Student: This site on thioredoxin-dependent peroxiredoxin mixes exposed aromatic rings with charged side chains, mostly acidic. How does a binder cover the greasy parts while keeping those charges satisfied?

The target is: MTLTIEKPAPAFSKTAVVNGEFKTVSLSDYKGQWVLLGFFPMAFTFVCPTEIIAYSQAAKKFAEKNCKILFASTDSEYDLLAWTNVSRADGGLGSLDIPLIADRNHSLSKDYGVLIPEEGIDFRGIFLIDPKGNLRQITINDLPVGRSVDESLRLLEAFQFTDKYGEVCPANWHPGADTIVPEVDGSKKYFSKHP

The starting 68-residue minibinder is: MSRRERLAAYVRAAEEAETNARVVFYIFKMAKMMRIPRSYDREKEVLERRNDRAYLLRTIRQIARENQ

This is the structural model for those sequences.
Amino acid sequence: MTLTIEKPAPAFSKTAVVNGEFKTVSLSDYKGQWVLLGFFPMAFTFVCPTEIIAYSQAAKKFAEKNCKILFASTDSEYDLLAWTNVSRADGGLGSLDIPLIADRNHSLSKDYGVLIPEEGIDFRGIFLIDPKGNLRQITINDLPVGRSVDESLRLLEAFQFTDKYGEVCPANWHPGADTIVPEVDGSKKYFSKHP
Amino acid sequence: MSRRERLAAYVRAAEEAETNARVVFYIFKMAKMMRIPRSYDREKEVLERRNDRAYLLRTIRQIARENQ
């Protein structure tokens, strides 16, 4: 499957760990909401927890912006459950405020282009999907470098702003900063202030 | 560390674990990190019997023995 910005994100329906229980999670469950779908390499490691916990701690901020956070790996639902049932102090992941999707058969990871075929694990991908189910933004990091929750939130807010107002968010934009009207005369307001 | 030594370390960690949740954790961690073949039936049984410490310890020992 080919990923195309502005086109439908690949559909999925997978078992996930949600609040210590197994539930089926489908992309279509979130129609009308933004979805941040993240991928991480594997359970039972030391680096992956830092990102997952950071996104879980930010889940309320994303929810206030009508965005659901989901994370996925190629681990089984049993691996993911066992990982969440042991605290960080005891070497586990601990409980989370976000679902963990089990992509044991690799179909989700293949469809989103993050599967490392020889290793059977995922690159650190993040996919921002709008309320219509269309793919708006992709980040994929190689294994050694974790992602930024703040940048994910900034991108969400920028796309929501431009969808609502039709104005363009310039480089390094944050909420509250100036935007550009995408017309020759209207854009001159911005560039006269920001040479 | 050799494969045998790594498997023994997981078994020892499970034997020293104070909770059944930690024994279950080491069963699944060992299987994942040592690339041991998995089946849904075996994983389901471990979850169903998660409060049976004797079963859990027998299980990790058996899996380790079979996969040296």

Tutor: It approaches with its second and third helices and the loop between them. We can compare each mutant with the parent, meaning the best design so far. All structures and binding effects here are computed estimates, untested by experiment.

Student: Is there any binding benefit from F28L with R38L?

Tutor: Binder Phe28 starts against target Phe44, Tyr78 and Ala82, while Arg38 in the loop pairs with target Asp79. Yes, there is a predicted benefit, and this becomes the parent. Leu28 touches only Phe44, and the Leu38 backbone hydrogen-bonds to target Arg104. Binder Lys32 takes over Asp79, which may offset losing the arginine. Binder Met33 and Tyr40 gain target Phe44 and Ser76 respectively, while Leu47 leaves target Phe22. Neither mutation can be credited alone.

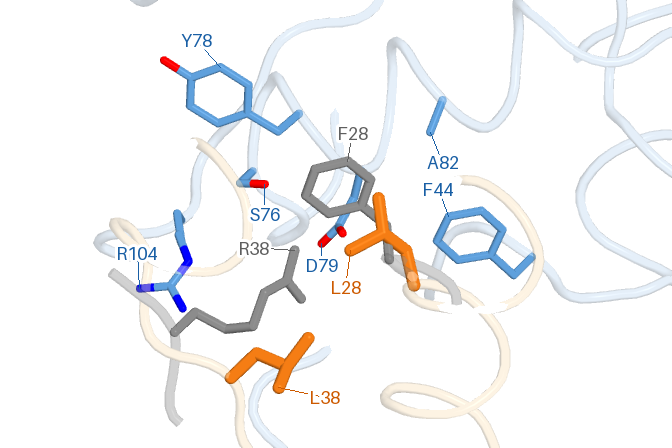
F28L and R38L near target Phe44, Tyr78, Asp79 and Arg104, with old side chains gray, new ones orange and target residues blue. The close-ups each come from a single predicted structure, whose polar contacts are dashed; the text counts only contacts that most of the models share.

Student: What happens to binding if we go with K32R?

Tutor: Lys32, on helix 2, lies against target Met42 and Phe44 and bridges to Asp75 and Asp79. Predicted binding gets weaker, so lysine stays. Arginine adds a hydrogen bond to target Thr74 but gives up Asp79, and binder Met33 loses Phe44. Lysine's compact tip may fit better between the two acids.

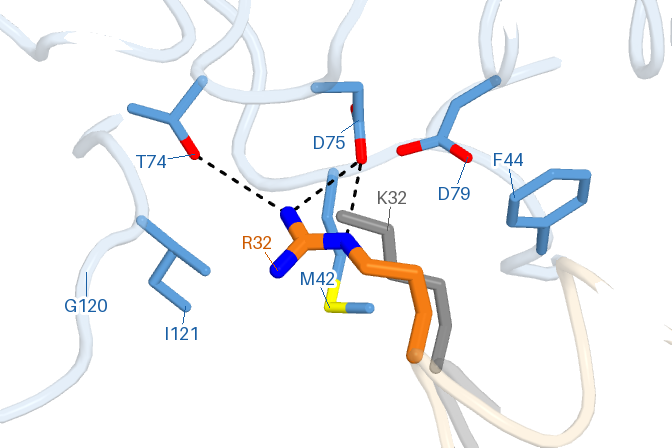
K32R with target Met42, Phe44, Thr74, Asp75 and Asp79.

Student: Is the mutant with R35N and E43Y predicted to bind more tightly than the parent?

Tutor: Loop residue Arg35 pairs with target Glu119. Glu43, on helix 3, hydrogen-bonds to target Ser76 and pairs with Arg104, though it sits near the like charge of Asp79. No, it is predicted to bind far less tightly, with no reliable placement on the target. Removing both salt bridges may be responsible, but their effects can't be separated.

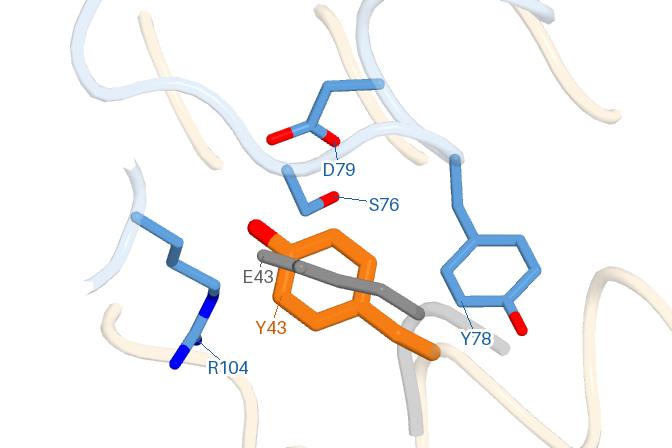
E43Y, overlaid on the parent's pose, with target Ser76, Asp79 and Arg104.

Student: Suppose L28K and Y40F are introduced. What happens to binding?

Tutor: Leu28 touches target Phe44. Tyr40, on helix 3, rests against target Ser76, Glu77, Tyr78 and Arg104 and hydrogen-bonds to Glu77. Binding is expected to weaken greatly, and the bound arrangement is uncertain. A charge beside Phe44 could be costly, though this pair alone can't distinguish that from losing the hydroxyl.

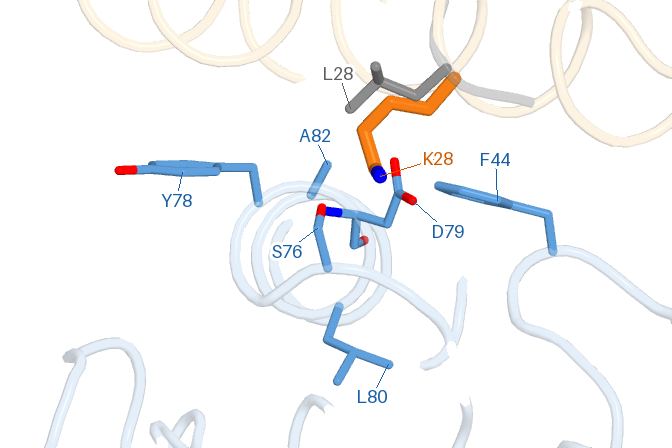
L28K, overlaid on the parent's pose, with target Phe44, Tyr78 and Ala82.

Student: Any benefit from L47K?

Tutor: Leu47, on helix 3, covers target Tyr78, Leu81 and Ala82. None; it's a large predicted liability, leaving no trustworthy pose. This nonpolar patch probably can't repay the cost of stripping water from a charged amine.

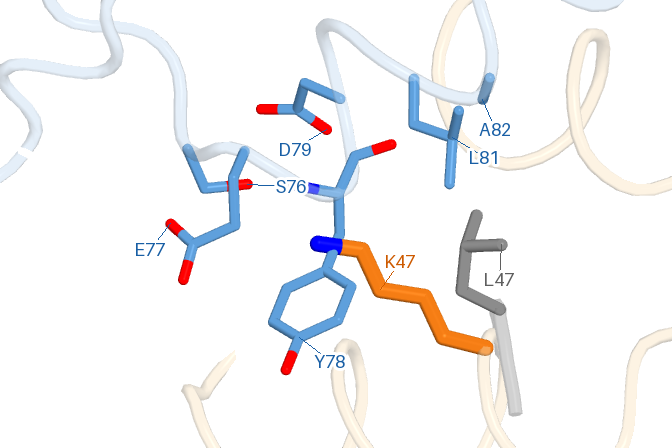
L47K, overlaid on the parent's pose, with target Tyr78, Leu81 and Ala82.

Student: What happens if we go with Y40R?

Tutor: Tyr40 lies along target Ser76, Glu77, Tyr78 and Arg104. Modelled binding gets much weaker, and no convincing complex emerges. Arginine removes the aromatic ring and may bring positive charge next to Arg104; either could hurt.

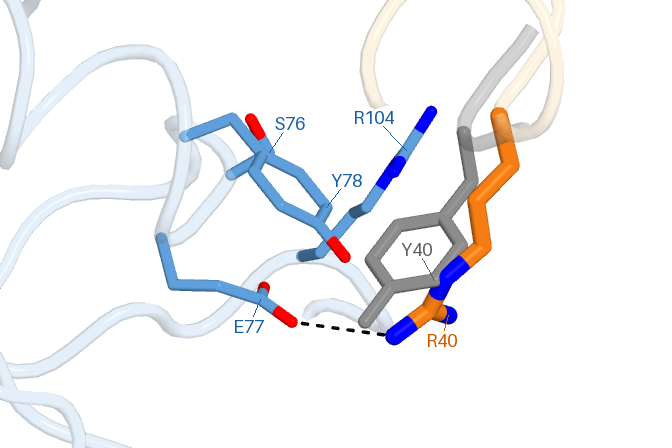
Y40R with target Ser76, Glu77, Tyr78 and Arg104.

Student: Is the R22K mutant expected to bind more tightly than the parent?

Tutor: Arg22, on helix 2, leans on target Val86 and Asp90. Yes, tighter binding is predicted, so R22K joins the parent. Lysine keeps both contacts and forms a salt bridge with Asp90. Since the charge is unchanged, the shorter side chain probably just positions it better.

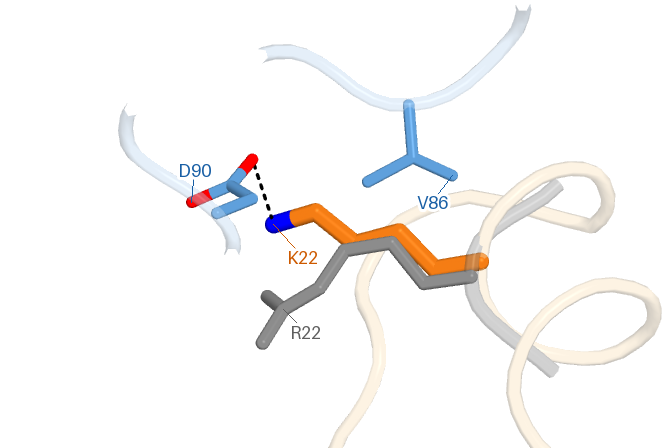
R22K with target Val86 and Asp90.

Student: Suppose we introduce F25A and K29L. How does binding respond?

Tutor: Both sit on helix 2. Phe25 nestles among target Phe44, Trp83, Val86 and Gly92, and Lys29 lies against Phe44. Binding is expected to weaken sharply. Ala25 and Leu29 reach only Phe44, while binder Met33 loses that ring and Glu43 loses target Tyr78. Emptying the hydrophobic pocket is a plausible cause, though K29L may contribute.

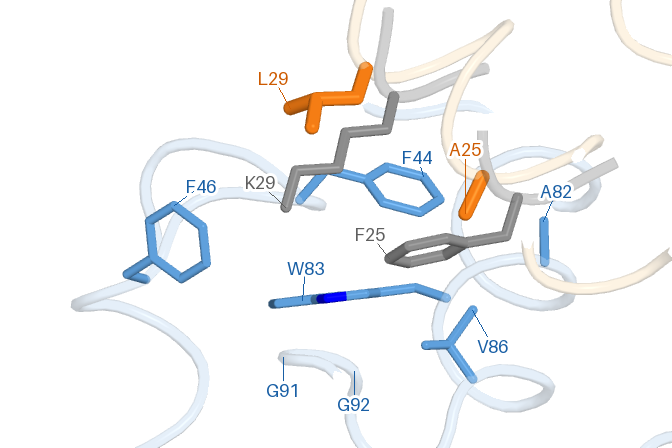
F25A and K29L with target Phe44, Trp83, Val86 and Gly92.

Student: Is there any benefit from F25I?

Tutor: That replaces the same ring between target Phe44 and Trp83. None; it's a predicted liability. Isoleucine keeps target Phe44, Trp83 and Val86 and adds Ala82, but misses Gly92. Binder Met33 and Glu43 again lose their aromatic neighbors. Being hydrophobic seems insufficient without the ring's reach and flat shape.

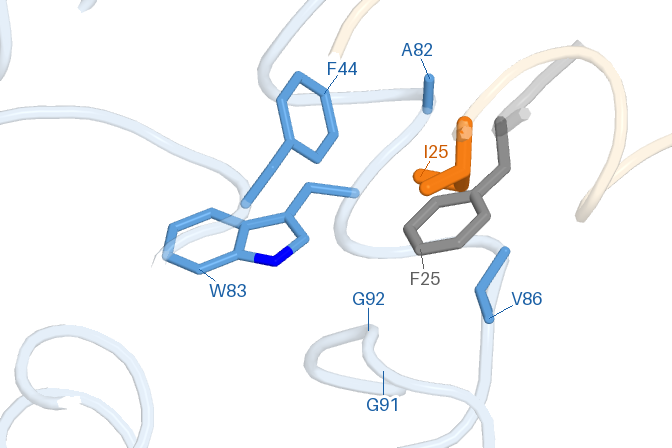
F25I with target Phe44, Ala82, Trp83, Val86 and Gly92.

Student: What happens to binding with R6V and F25S?

Tutor: Arg6, on helix 1, has no consistent target contact, whereas Phe25 fills that pocket. Predicted binding gets far weaker, with no dependable pose. A small polar serine probably suits the pocket poorly, although an effect of R6V on the binder's fold can't be excluded.

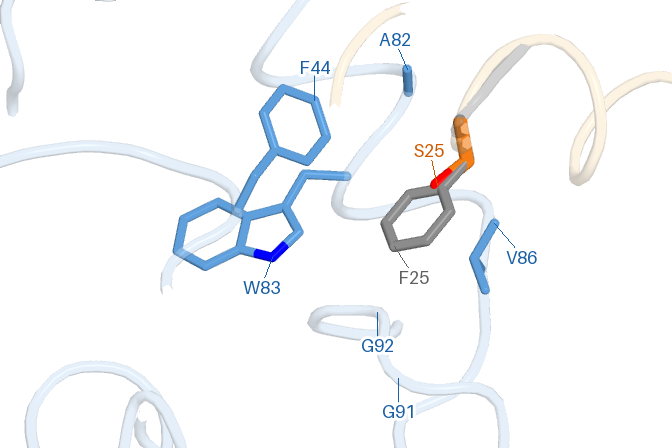
F25S, overlaid on the parent's pose, with target Phe44, Trp83 and Val86.

Student: Is the K29D mutant predicted to bind more tightly than the parent?

Tutor: Lys29's partner is target Phe44. No, it is modelled as binding less tightly. Aspartate still touches Phe44, but binder Phe25 loses target Trp83, and Glu43 loses target Tyr78. A short acid probably covers a ring less well than lysine's long hydrocarbon stem, and may unsettle nearby packing.

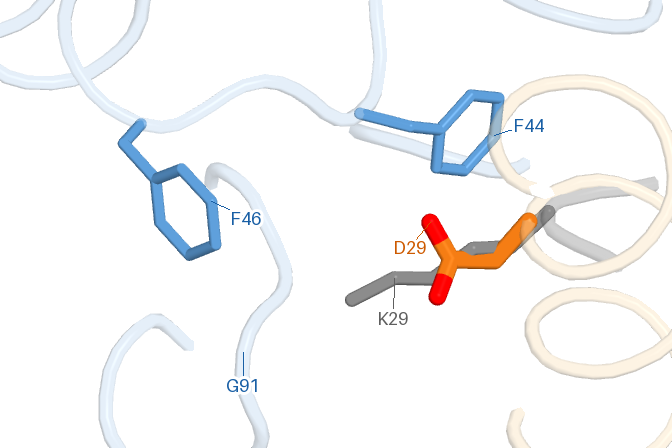
K29D with target Phe44, Phe46 and Gly91.

Student: Suppose K44R goes into the binder. What follows?

Tutor: Binder Lys44, on helix 3, rests on target Tyr78. Little change at all is predicted, so the parent stays. Arginine makes the same contact, suggesting that either long, positive side chain serves.

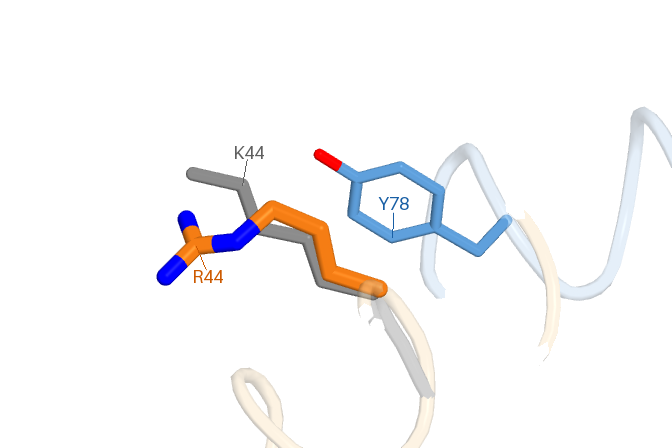
K44R with target Tyr78.

Student: Any binding benefit from K29V with K44E?

Tutor: These lysines touch target Phe44 and Tyr78 respectively. None; together they are a severe predicted liability, and the binder's placement is unresolved. Valine is short and a poor helix former, while glutamate adds negative charge near an acidic surface. Either or both might be responsible.

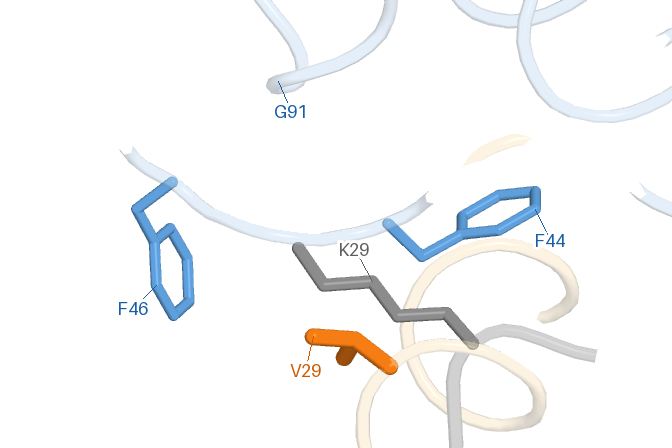
K29V with target Phe44, Phe46 and Gly91.

Student: What happens if we go with L28W and L38W?

Tutor: Leu28 meets target Phe44, and Leu38 holds target Arg104 through its backbone. Computed binding gets much weaker, without a credible bound structure. Two bulky indoles may crowd the interface, but neither can be blamed individually.

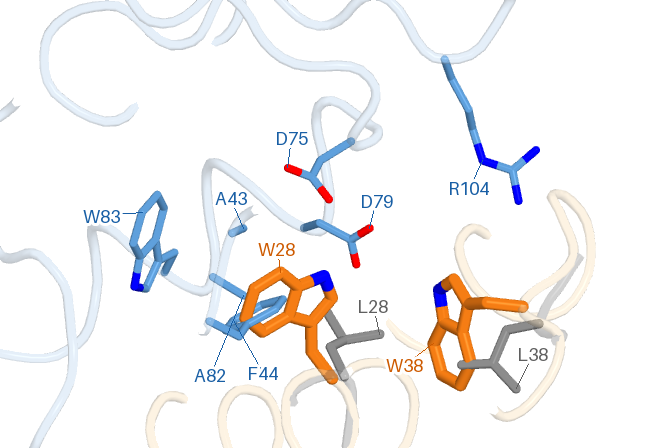
L28W and L38W, overlaid on the parent's pose, with target Phe44, Asp79 and Arg104.

Student: Is the L47H mutant expected to bind more tightly than the parent?

Tutor: In this parent, Leu47 touches target Tyr78 and Leu81. Yes, the mutant is predicted to bind more tightly, and it becomes the parent. Histidine keeps Tyr78 and trades Leu81 for target Phe22, while binder Tyr40 loses target Ser76. A flat, largely neutral ring may suit these aromatic neighbors in a way that charged lysine doesn't.

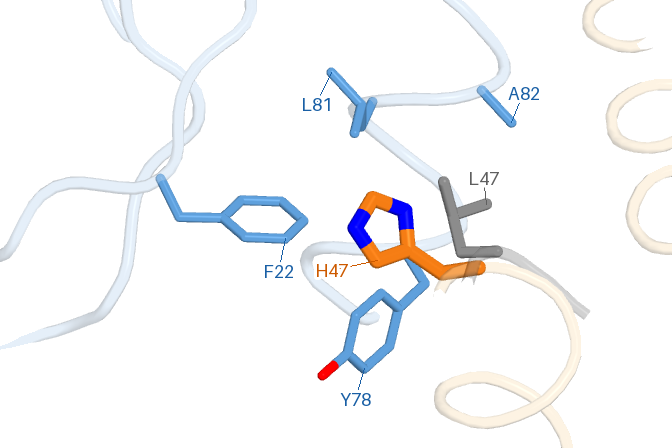
L47H with target Phe22, Tyr78 and Leu81.

Student: Suppose Y40F is introduced by itself. What happens to binding?

Tutor: Tyr40 now contacts target Glu77, Tyr78 and Arg104, with a hydrogen bond to Glu77. The prediction is roughly unchanged, so tyrosine stays. Phenylalanine loses the hydrogen bond but keeps the packing, so the ring seems to be what matters. That also points toward L28K as the trouble in the earlier pair, although the parent differs.

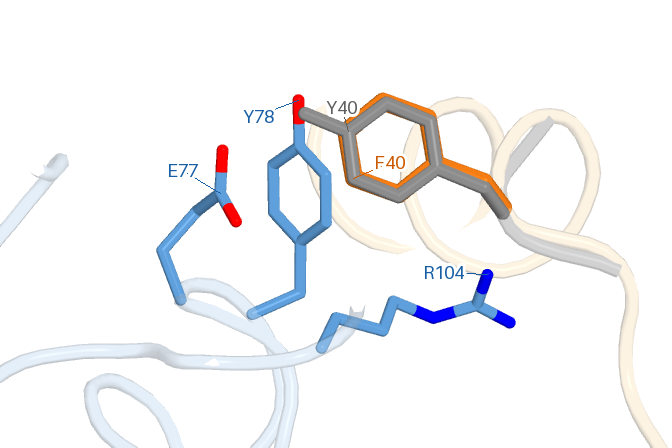
Y40F with target Glu77, Tyr78 and Arg104.

Student: Which design is best overall?

Tutor: The one carrying R22K, F28L, R38L and L47H. Its predicted binding is far better than the starting design's, and its interface is modelled with confidence.

Its sequence is: MSRRERLAAYVRAAEEAETNAKVVFYILKMAKMMRIPLSYDREKEVHERRNDRAYLLRTIRQIARENQ

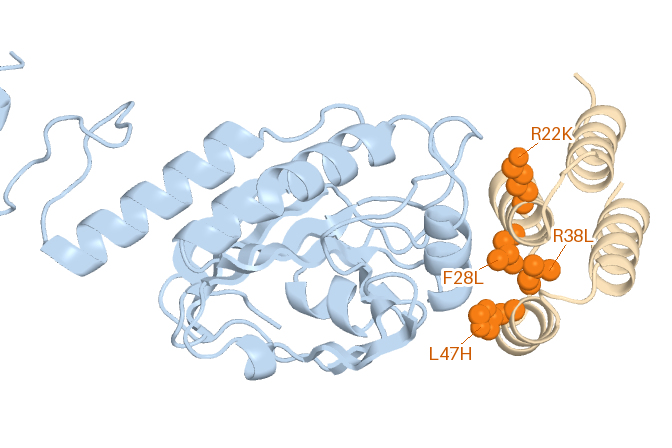
The whole final complex, with the target pale blue, the binder pale orange and side chains that differ from the start as orange spheres.

Student: So what does this target want from a binder?

Tutor: The predictions favor rings against its aromatic patches: binder Phe25 between target Phe44 and Trp83, tyrosine or phenylalanine at binder position 40 against target Tyr78, and binder His47 beside target Phe22 and Tyr78. Leucines at binder positions 28 and 38 are favored as a pair, with Leu28, Lys29 and Met33 surrounding target Phe44.

Around that packing, they favor precisely placed charges: binder Lys22 for target Asp90, and binder Lys32 for target Asp75 and Asp79. Binder Glu43 pairs with target Arg104, though its own contribution isn't isolated, and binder position 44 accepts lysine or arginine.

They disfavor replacing the binder's Phe25 with something smaller, or placing aspartate at 29, arginine at 32 or 40, or lysine at 47. Judging only from paired mutations, they also argue against lysine at 28, tryptophans at 28 and 38, combining K29V with K44E, and removing the charges at 35 and 43 together.